# Shaping a minibinder against ribosomal protein uS8

The starting design is a helical minibinder of 73 residues, lying against strands and loops of small ribosomal subunit protein uS8 from a Candidatus Lambdaproteobacteria bacterium.

Target: MTDPVADFLTHLRNATMRRHASVDTSSSKLKLEIARVFKEEGFIAGFTAYTNESGKARLAVELKYDEQGDSVIRGVKRISRPGLRRHAGYDEILPVYNGQGIAVVTTSQGVMTDQACRTHQVGGEILCHIW

Starting design: SKKERKKILKELRKKQKKILKQAKKSKSKKSRKRFELNTSSYLRLAELTVDAKAFLKFIGKAERLMEEFVESQ

Predicted complex (target, then binder):
């Protein structure tokens, strides 16, 4: 079963292990929302949606490294999968890494963090964890 | 324009090569290879996009990487 989100997360992790400056991948609305949350939470330096010469929608993600040269992204895990979806209410989402990481959740009010879910009192599908 | 973009890319690729040549004496092979890979990646992205905004962002990132590399010499 195809999982474009899992592929995206794997590309990010592999690129950080190789210390690349960026990742270029196919764009989708969901990937853009995940990248937005990652940027807002400080896990990536930025991202750029663009169209290539073939007319295909692309997403370039700028990776972030600390002063020691280590990746800001320590880990990423796909939670909900096409074959086994994971849903939770706002009060069922446990802090990731004692609050040092985040869960990214798609909800009726948009894609947001676990903390935003608690603040807005909405639950949804847990897409991934990043720390 | 497409012609202007090609000119800008050509100039930046020339600049990249000059920086790499000058860095041979002051930088490790691993450091130079990473710089070359990363700047080339952004220049390729700039070449591939049809969006003016994205083009400017990508060339800006390549230029920033070049500035940072030169400053670390």
């Amino acid at each position: 079963m195809t999982d474009p989100v899992a592929d995206f997360l794997t590309h990010l992790r592999n690129a950080t292990m190789r210390r690349h400056a960026s990742v270029d991948t196919s764009s989708s609305k969901l990937k853009l929302e995940i990248a937005r949350v990652f940027k807002e939470e400080g896990f990536i330096a930025g991202f750029t949606a663009y169209t290539n010469e073939s007319g295909k929608a692309r997403l370039a993600v700028e990776l972030k490294y600390d002063e020691q040269g280590d990746s800001v992204i320590r880990g990423v895990k796909r939670i909900s999968r096409p074959g086994l979806r994971r849903h939770a209410g706002y009060d069922e989402i446990l802090p990731v890494y004692n609050g040092q990481g985040i869960a990214v959740v798609t909800t009726s009010q948009g894609v947001m963090t676990d903390q935003a879910c608690r603040t807005h009192q909405v639950g949804g599908e847990i897409l991934c964890h990043i720390w | 324009s497409k012609k202007e973009r090609k000119k800008i890319l050509k100039e930046l690729r020339k600049k990249q090569k000059k920086i790499l040549k000058q860095a041979k004496k002051s930088k490790s092979k691993k450091s130079r290879k990473r710089f070359e890979l990363n700047t080339s990646s952004y220049l390729r992205l700039a070449e591939l996009t049809v969006d003016a905004k994205a083009f400017l962002k990508f060339i800006g990132k390549a230029e920033r990487l070049m500035e940072e590399f030169v400053e670390s010499q």

The binder's second helix runs along target R19, H20, A21, S22 and D24. The loop that follows hydrogen-bonds to the backbone of target T51, and the third helix faces target T48, Y50, A60 and E62. Every structure and every effect on binding described here comes from computation, with no experiment behind it. Each step mutates the binder and is compared with the working design, the best one so far.

## Step 1

Q: What does A54S, early in the third helix, do to binding?

A: The variant is predicted to bind worse. Binder A54 grazes target T48 and Y50, while the serine version cannot be placed reliably. A hydroxyl may be unwelcome so close to the tyrosine ring. Alanine stays.

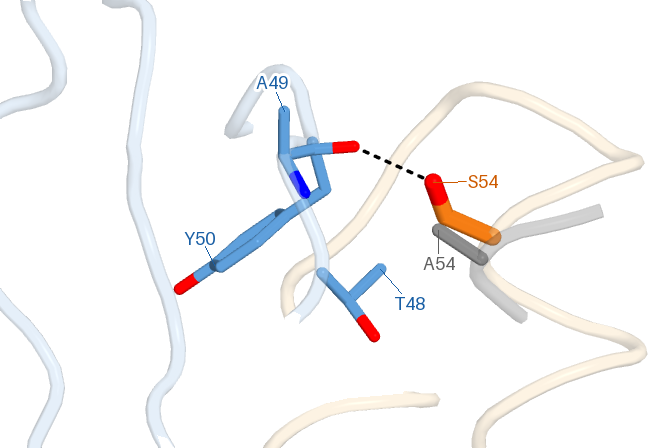
A54S beside target T48, A49 and Y50, with the old side chain gray, the new one orange and target residues blue. Throughout, dashed lines are the polar contacts of just the one model drawn; only those that persist from model to model count as bonds in the text.

## Step 2

Q: And F58M, a turn further along?

A: Predicted binding is worse here too. Binder F58 rests against target T48, Y50 and A60, and with methionine the model finds no dependable arrangement. A flexible chain, though hydrophobic, probably covers this patch less well than a flat ring, so F58 remains.

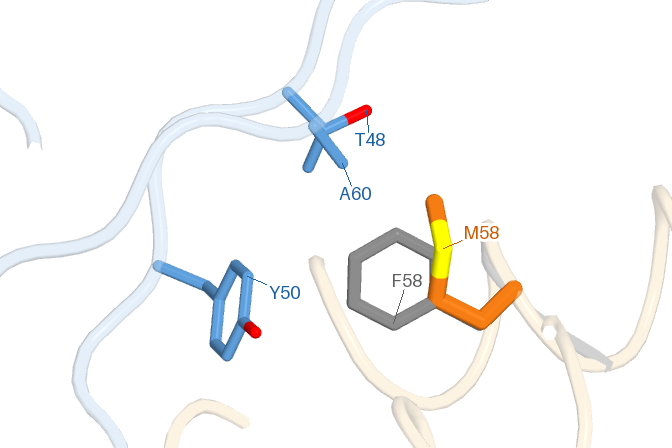
F58M, overlaid on the earlier design's pose, with target T48, Y50 and A60.

## Step 3

Q: How does T49S+K57H fare, with one mutation in the loop and one in the third helix?

A: It is expected to bind worse and is set aside. Binder T49 touches target Y50 and hydrogen-bonds to the backbone of target T51, while binder K57 leans on target T48. The variant's position is uncertain, and neither mutation can be singled out.

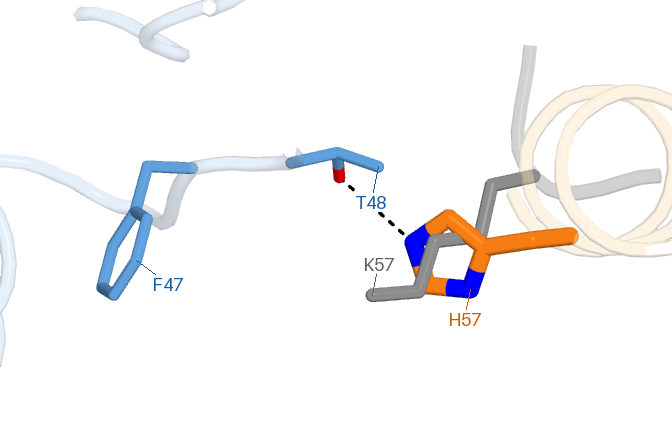
K57H near target F47 and T48.

## Step 4

Q: What follows from K61L in the third helix?

A: This one is predicted to bind better, and it becomes the working design. Binder K61 forms a salt bridge with target E62, which leucine only brushes. The contacts do not explain the gain, although exposed salt bridges are often worth little, and leucine suits a helix well.

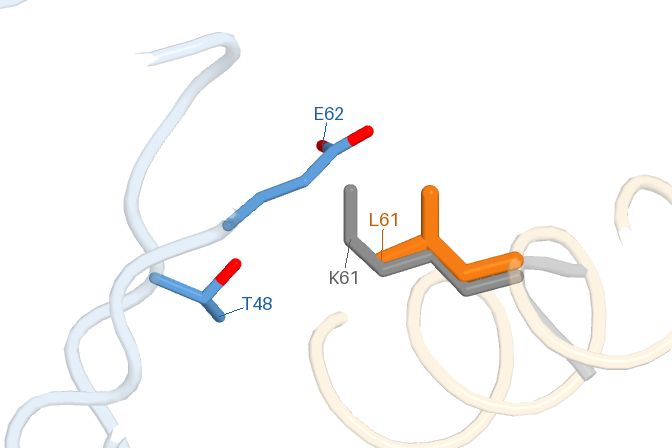
K61L with target T48 and E62.

## Step 5

Q: Consider L48S+A52E, on either side of the loop. Better or worse?

A: Better, by the prediction, and both mutations are kept. Binder residue 48 hydrogen-bonds to target E53 backbone to backbone, which serine does just as leucine does. Binder residue 52 makes no lasting contact in either form, so the source of the improvement is unclear.

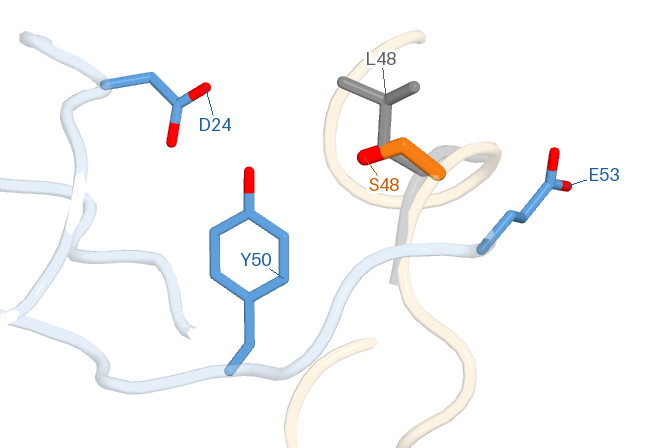
L48S with target D24, Y50 and E53.

## Step 6

Q: What happens when D51E lengthens an acidic side chain in the loop?

A: The design is predicted to bind better, and it takes E51 forward. Aspartate hydrogen-bonds to the backbone of target T51. Glutamate keeps that bond, adds one to the threonine's side chain, and nestles against target Y50 and T51. The extra reach seems to outweigh the loss of binder T49's bond to the same backbone.

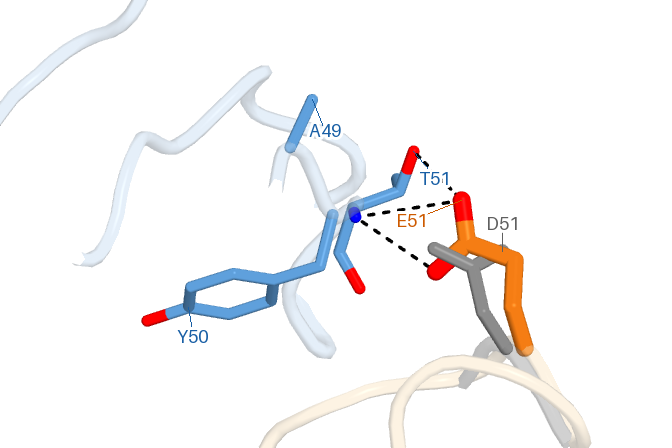
D51E beside target A49, Y50 and T51.

## Step 7

Q: What about R34Y+E51H, which puts rings in the second helix and the loop?

A: The pair is predicted to bind far worse and is dropped. Binder R34 lies against target R19 despite their like charges, and binder E51 grips target T51. The variant has no trustworthy placement. Losing the glutamate's hydrogen bonds is a plausible cause, but the tyrosine may contribute.

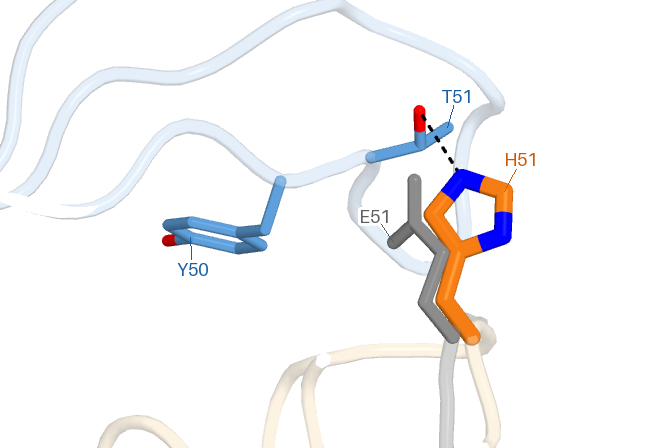
E51H with target Y50 and T51.

## Step 8

Q: How does leucine compare with phenylalanine in F58L?

A: Binding comes out far worse in the model, so F58 stays. The ring spans target T48, Y50 and A60, whereas the leucine variant never settles convincingly. Hydrophobicity alone does not seem to satisfy this patch.

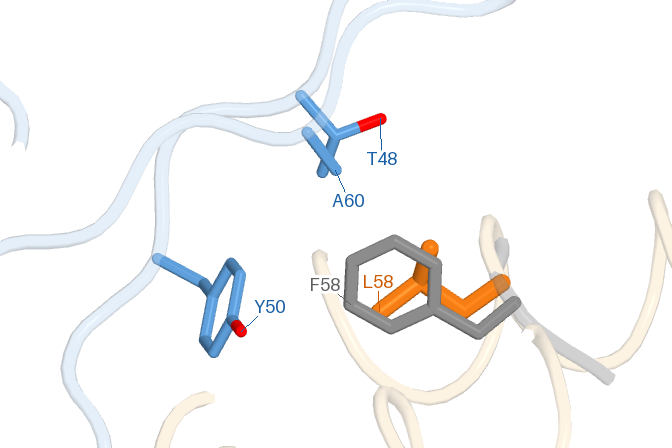
F58L against target T48, Y50 and A60.

## Step 9

Q: What if that mutation has a partner in the second helix, as in E47R+F58L?

A: This variant is also predicted to bind far worse, and neither mutation is retained. Binder E47 skims target E53, so arginine could in principle offer an attractive charge. No reliable complex emerges, however, and step 8 suggests that losing the ring is enough to account for that.

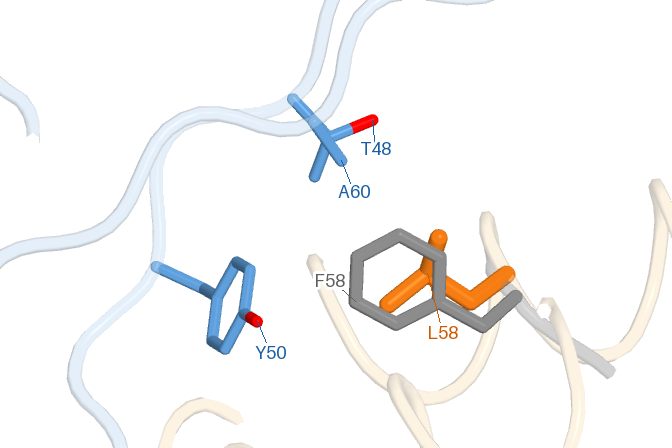
F58L, from the double mutant, with target T48, Y50 and A60.

## Step 10

Q: Where does K25H+L45M, in the first and second helices, lead?

A: It leads to a new working design, predicted to bind better. Binder residue 25 stays clear of the target, and M45 meets target D24 and Y50 as leucine does. Binder T49 regains its bond to the backbone of target T51, while binder Y42 loses its hydrogen bond and packing with target A21. Flexible methionine may let the helix settle differently, though its effect is not isolated.

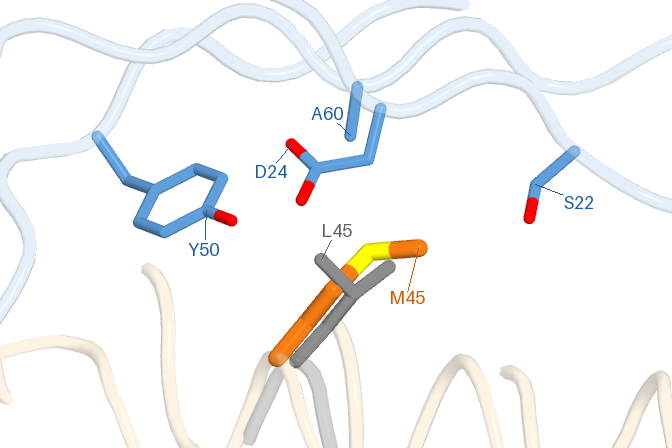
L45M among target S22, D24, Y50 and A60.

## Step 11

Q: And K7R+R34Y, in the same two helices?

A: The model expects far worse binding, and the pair is discarded. Binder residue 7 is away from the interface before and after. Y34 still touches target R19 and removes the pairing of like charges, so the contacts leave the drop unexplained. Suspicion falls on R34Y, shared with step 7, but it is not tested alone.

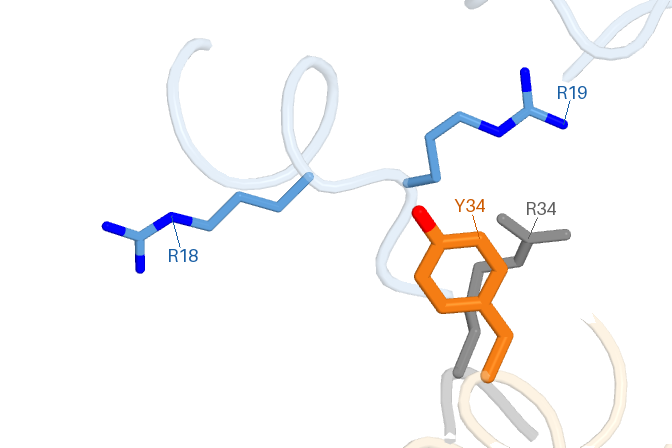
R34Y beside target R18 and R19.

## Step 12

Q: What comes of T49N+L61I, in the loop and the third helix?

A: Predicted binding is far worse, and the working design stands. Binder T49 contacts target Y50 and the backbone of target T51, and binder L61 just reaches target E62. The variant cannot be positioned with confidence. Asparagine may suit the tyrosine ring poorly, or isoleucine, branched near its backbone, may strain the helix.

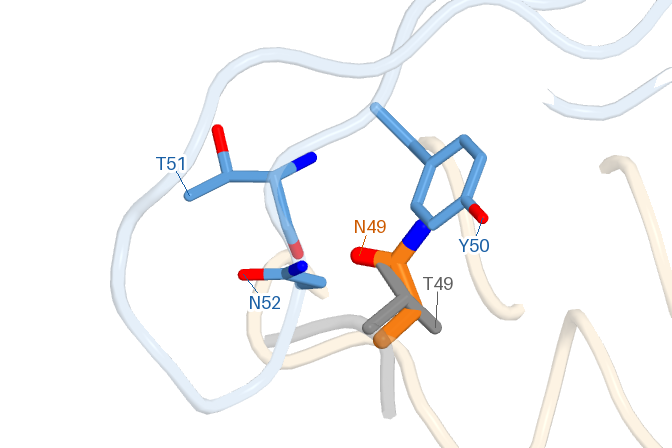
T49N near target Y50, T51 and N52.

## Step 13

Q: What does E47K+T49A do at the junction of the second helix and the loop?

A: It is predicted to bind better, and both mutations are carried forward. Binder A49 keeps the contact with target Y50 but gives up threonine's bond to the backbone of target T51, so that bond looks dispensable. Binder residue 47 has no persistent contact in either form. A positive charge might help at a distance from target E53, but the credit cannot be divided.

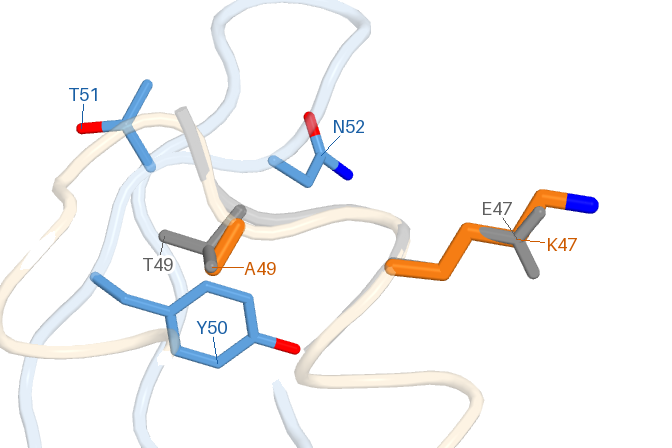
T49A+E47K with target Y50, T51 and N52.

## Step 14

Q: Take E51Y+L61A, enlarging a loop residue and shrinking a helical one. What results?

A: The result is far worse predicted binding, and neither is adopted. Binder Y51 touches target T51 but loses glutamate's hydrogen bonds and its contact with target Y50. Binder A61 falls short of target E62. Binder A49 also leaves target Y50 as binder V50 meets target N52, which suggests a shifted loop.

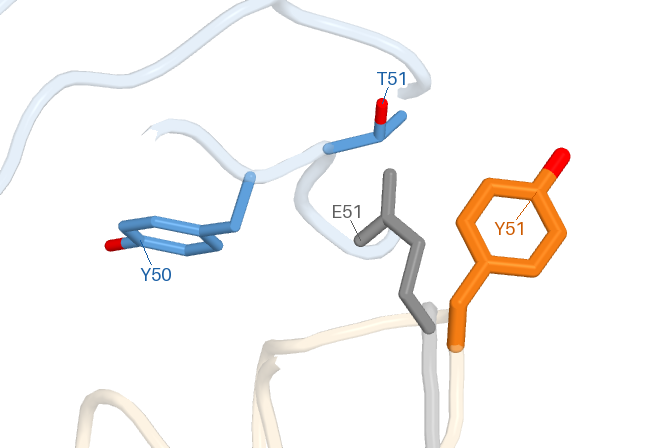
E51Y with target Y50 and T51.

## Step 15

Q: How do the same positions respond to E51L+L61F?

A: This combination is predicted to bind far worse and is passed over. Binder L51 has no lasting hold on the target, and binder A49 parts from target Y50. Binder F61 does lie against target E62, and binder K57 gains packing and a hydrogen bond with target T48. Those additions apparently cannot make up for the loop's losses.

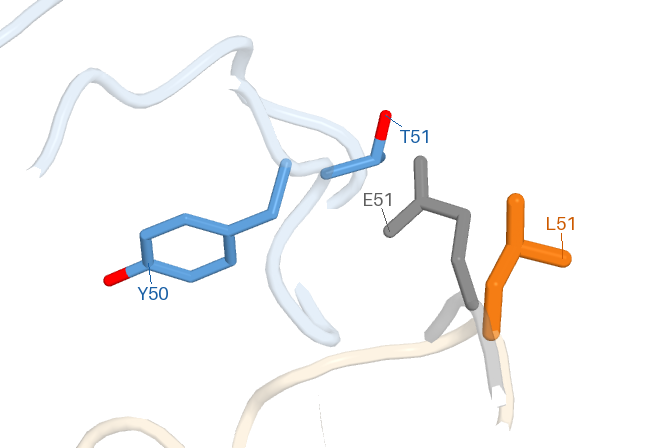
E51L with target Y50 and T51.

## Step 16

Q: What does E51P do by itself?

A: Far worse binding is predicted, so glutamate remains. Proline only skims target Y50 and T51, with none of glutamate's hydrogen bonds. Binder M45 loses target Y50, while binder V50 picks up target N52. Proline has no backbone NH and restricts the chain, so both bonding and loop shape may suffer.

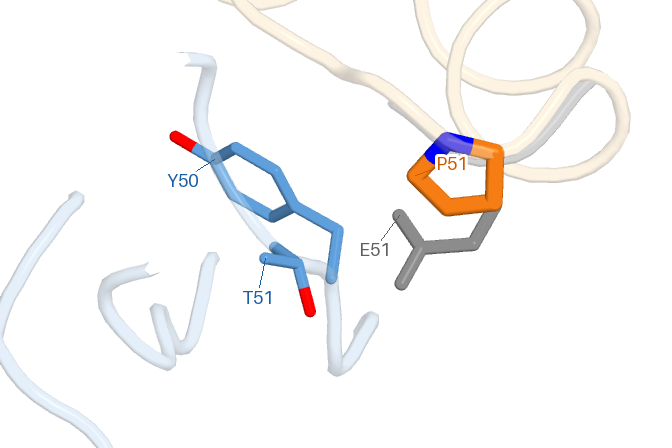
E51P with target Y50 and T51.

## Step 17

Q: What is the effect of F58I in the third helix?

A: The variant is predicted to bind worse, and F58 is kept. Isoleucine touches target Y50 but loses target T48 and A60. Binder K57 gains packing with target T48 and hydrogen bonds to it and to the backbone of target F47, seemingly too little to replace the ring's coverage.

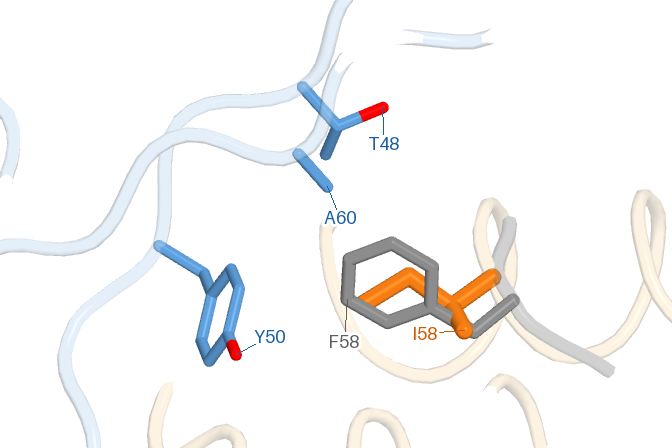
F58I with target T48, Y50 and A60.

## What this target wants

The best design overall comes from step 13 and carries K25H+L45M+E47K+L48S+T49A+D51E+A52E+K61L. It is predicted to bind far better than the start, with a confidently modelled interface.

Final design: SKKERKKILKELRKKQKKILKQAKHSKSKKSRKRFELNTSSYLRMAKSAVEEKAFLKFIGLAERLMEEFVESQ

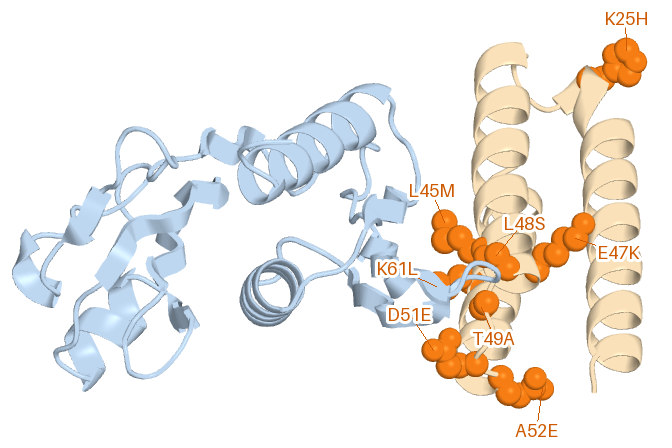
The final complex, with the target pale blue, the binder pale orange and side chains that differ from the start as orange spheres.

The predictions favor surrounding target Y50 with binder M45, A49, A54 and F58. Position 58 calls for a broad ring that also reaches target T48 and A60, since methionine, leucine and isoleucine all do worse. Alanine is preferred to serine at 54. It also serves at 49, where serine and asparagine appear only in losing pairs.

In the loop, the predictions favor glutamate at binder position 51, long enough to lie against target Y50 and polar enough to hydrogen-bond with target T51. Aspartate does less well, and proline is to be avoided, as probably are histidine, tyrosine and leucine, tested only in pairs. Binder S48 and V50 add backbone hydrogen bonds to target E53 and T51, respectively.

At the edges, binder R34, L37, N38 and Y42 line target R19 through S22, and arginine looks safer than tyrosine at 34. Binder L65 touches target A21, and binder R64 forms a salt bridge with target E62, while position 61 does better with leucine than with lysine. Above all, the predictions favor preserving the ring at 58 and the loop's hydrogen bonds through E51, whose loss is not repaid by contacts gained elsewhere.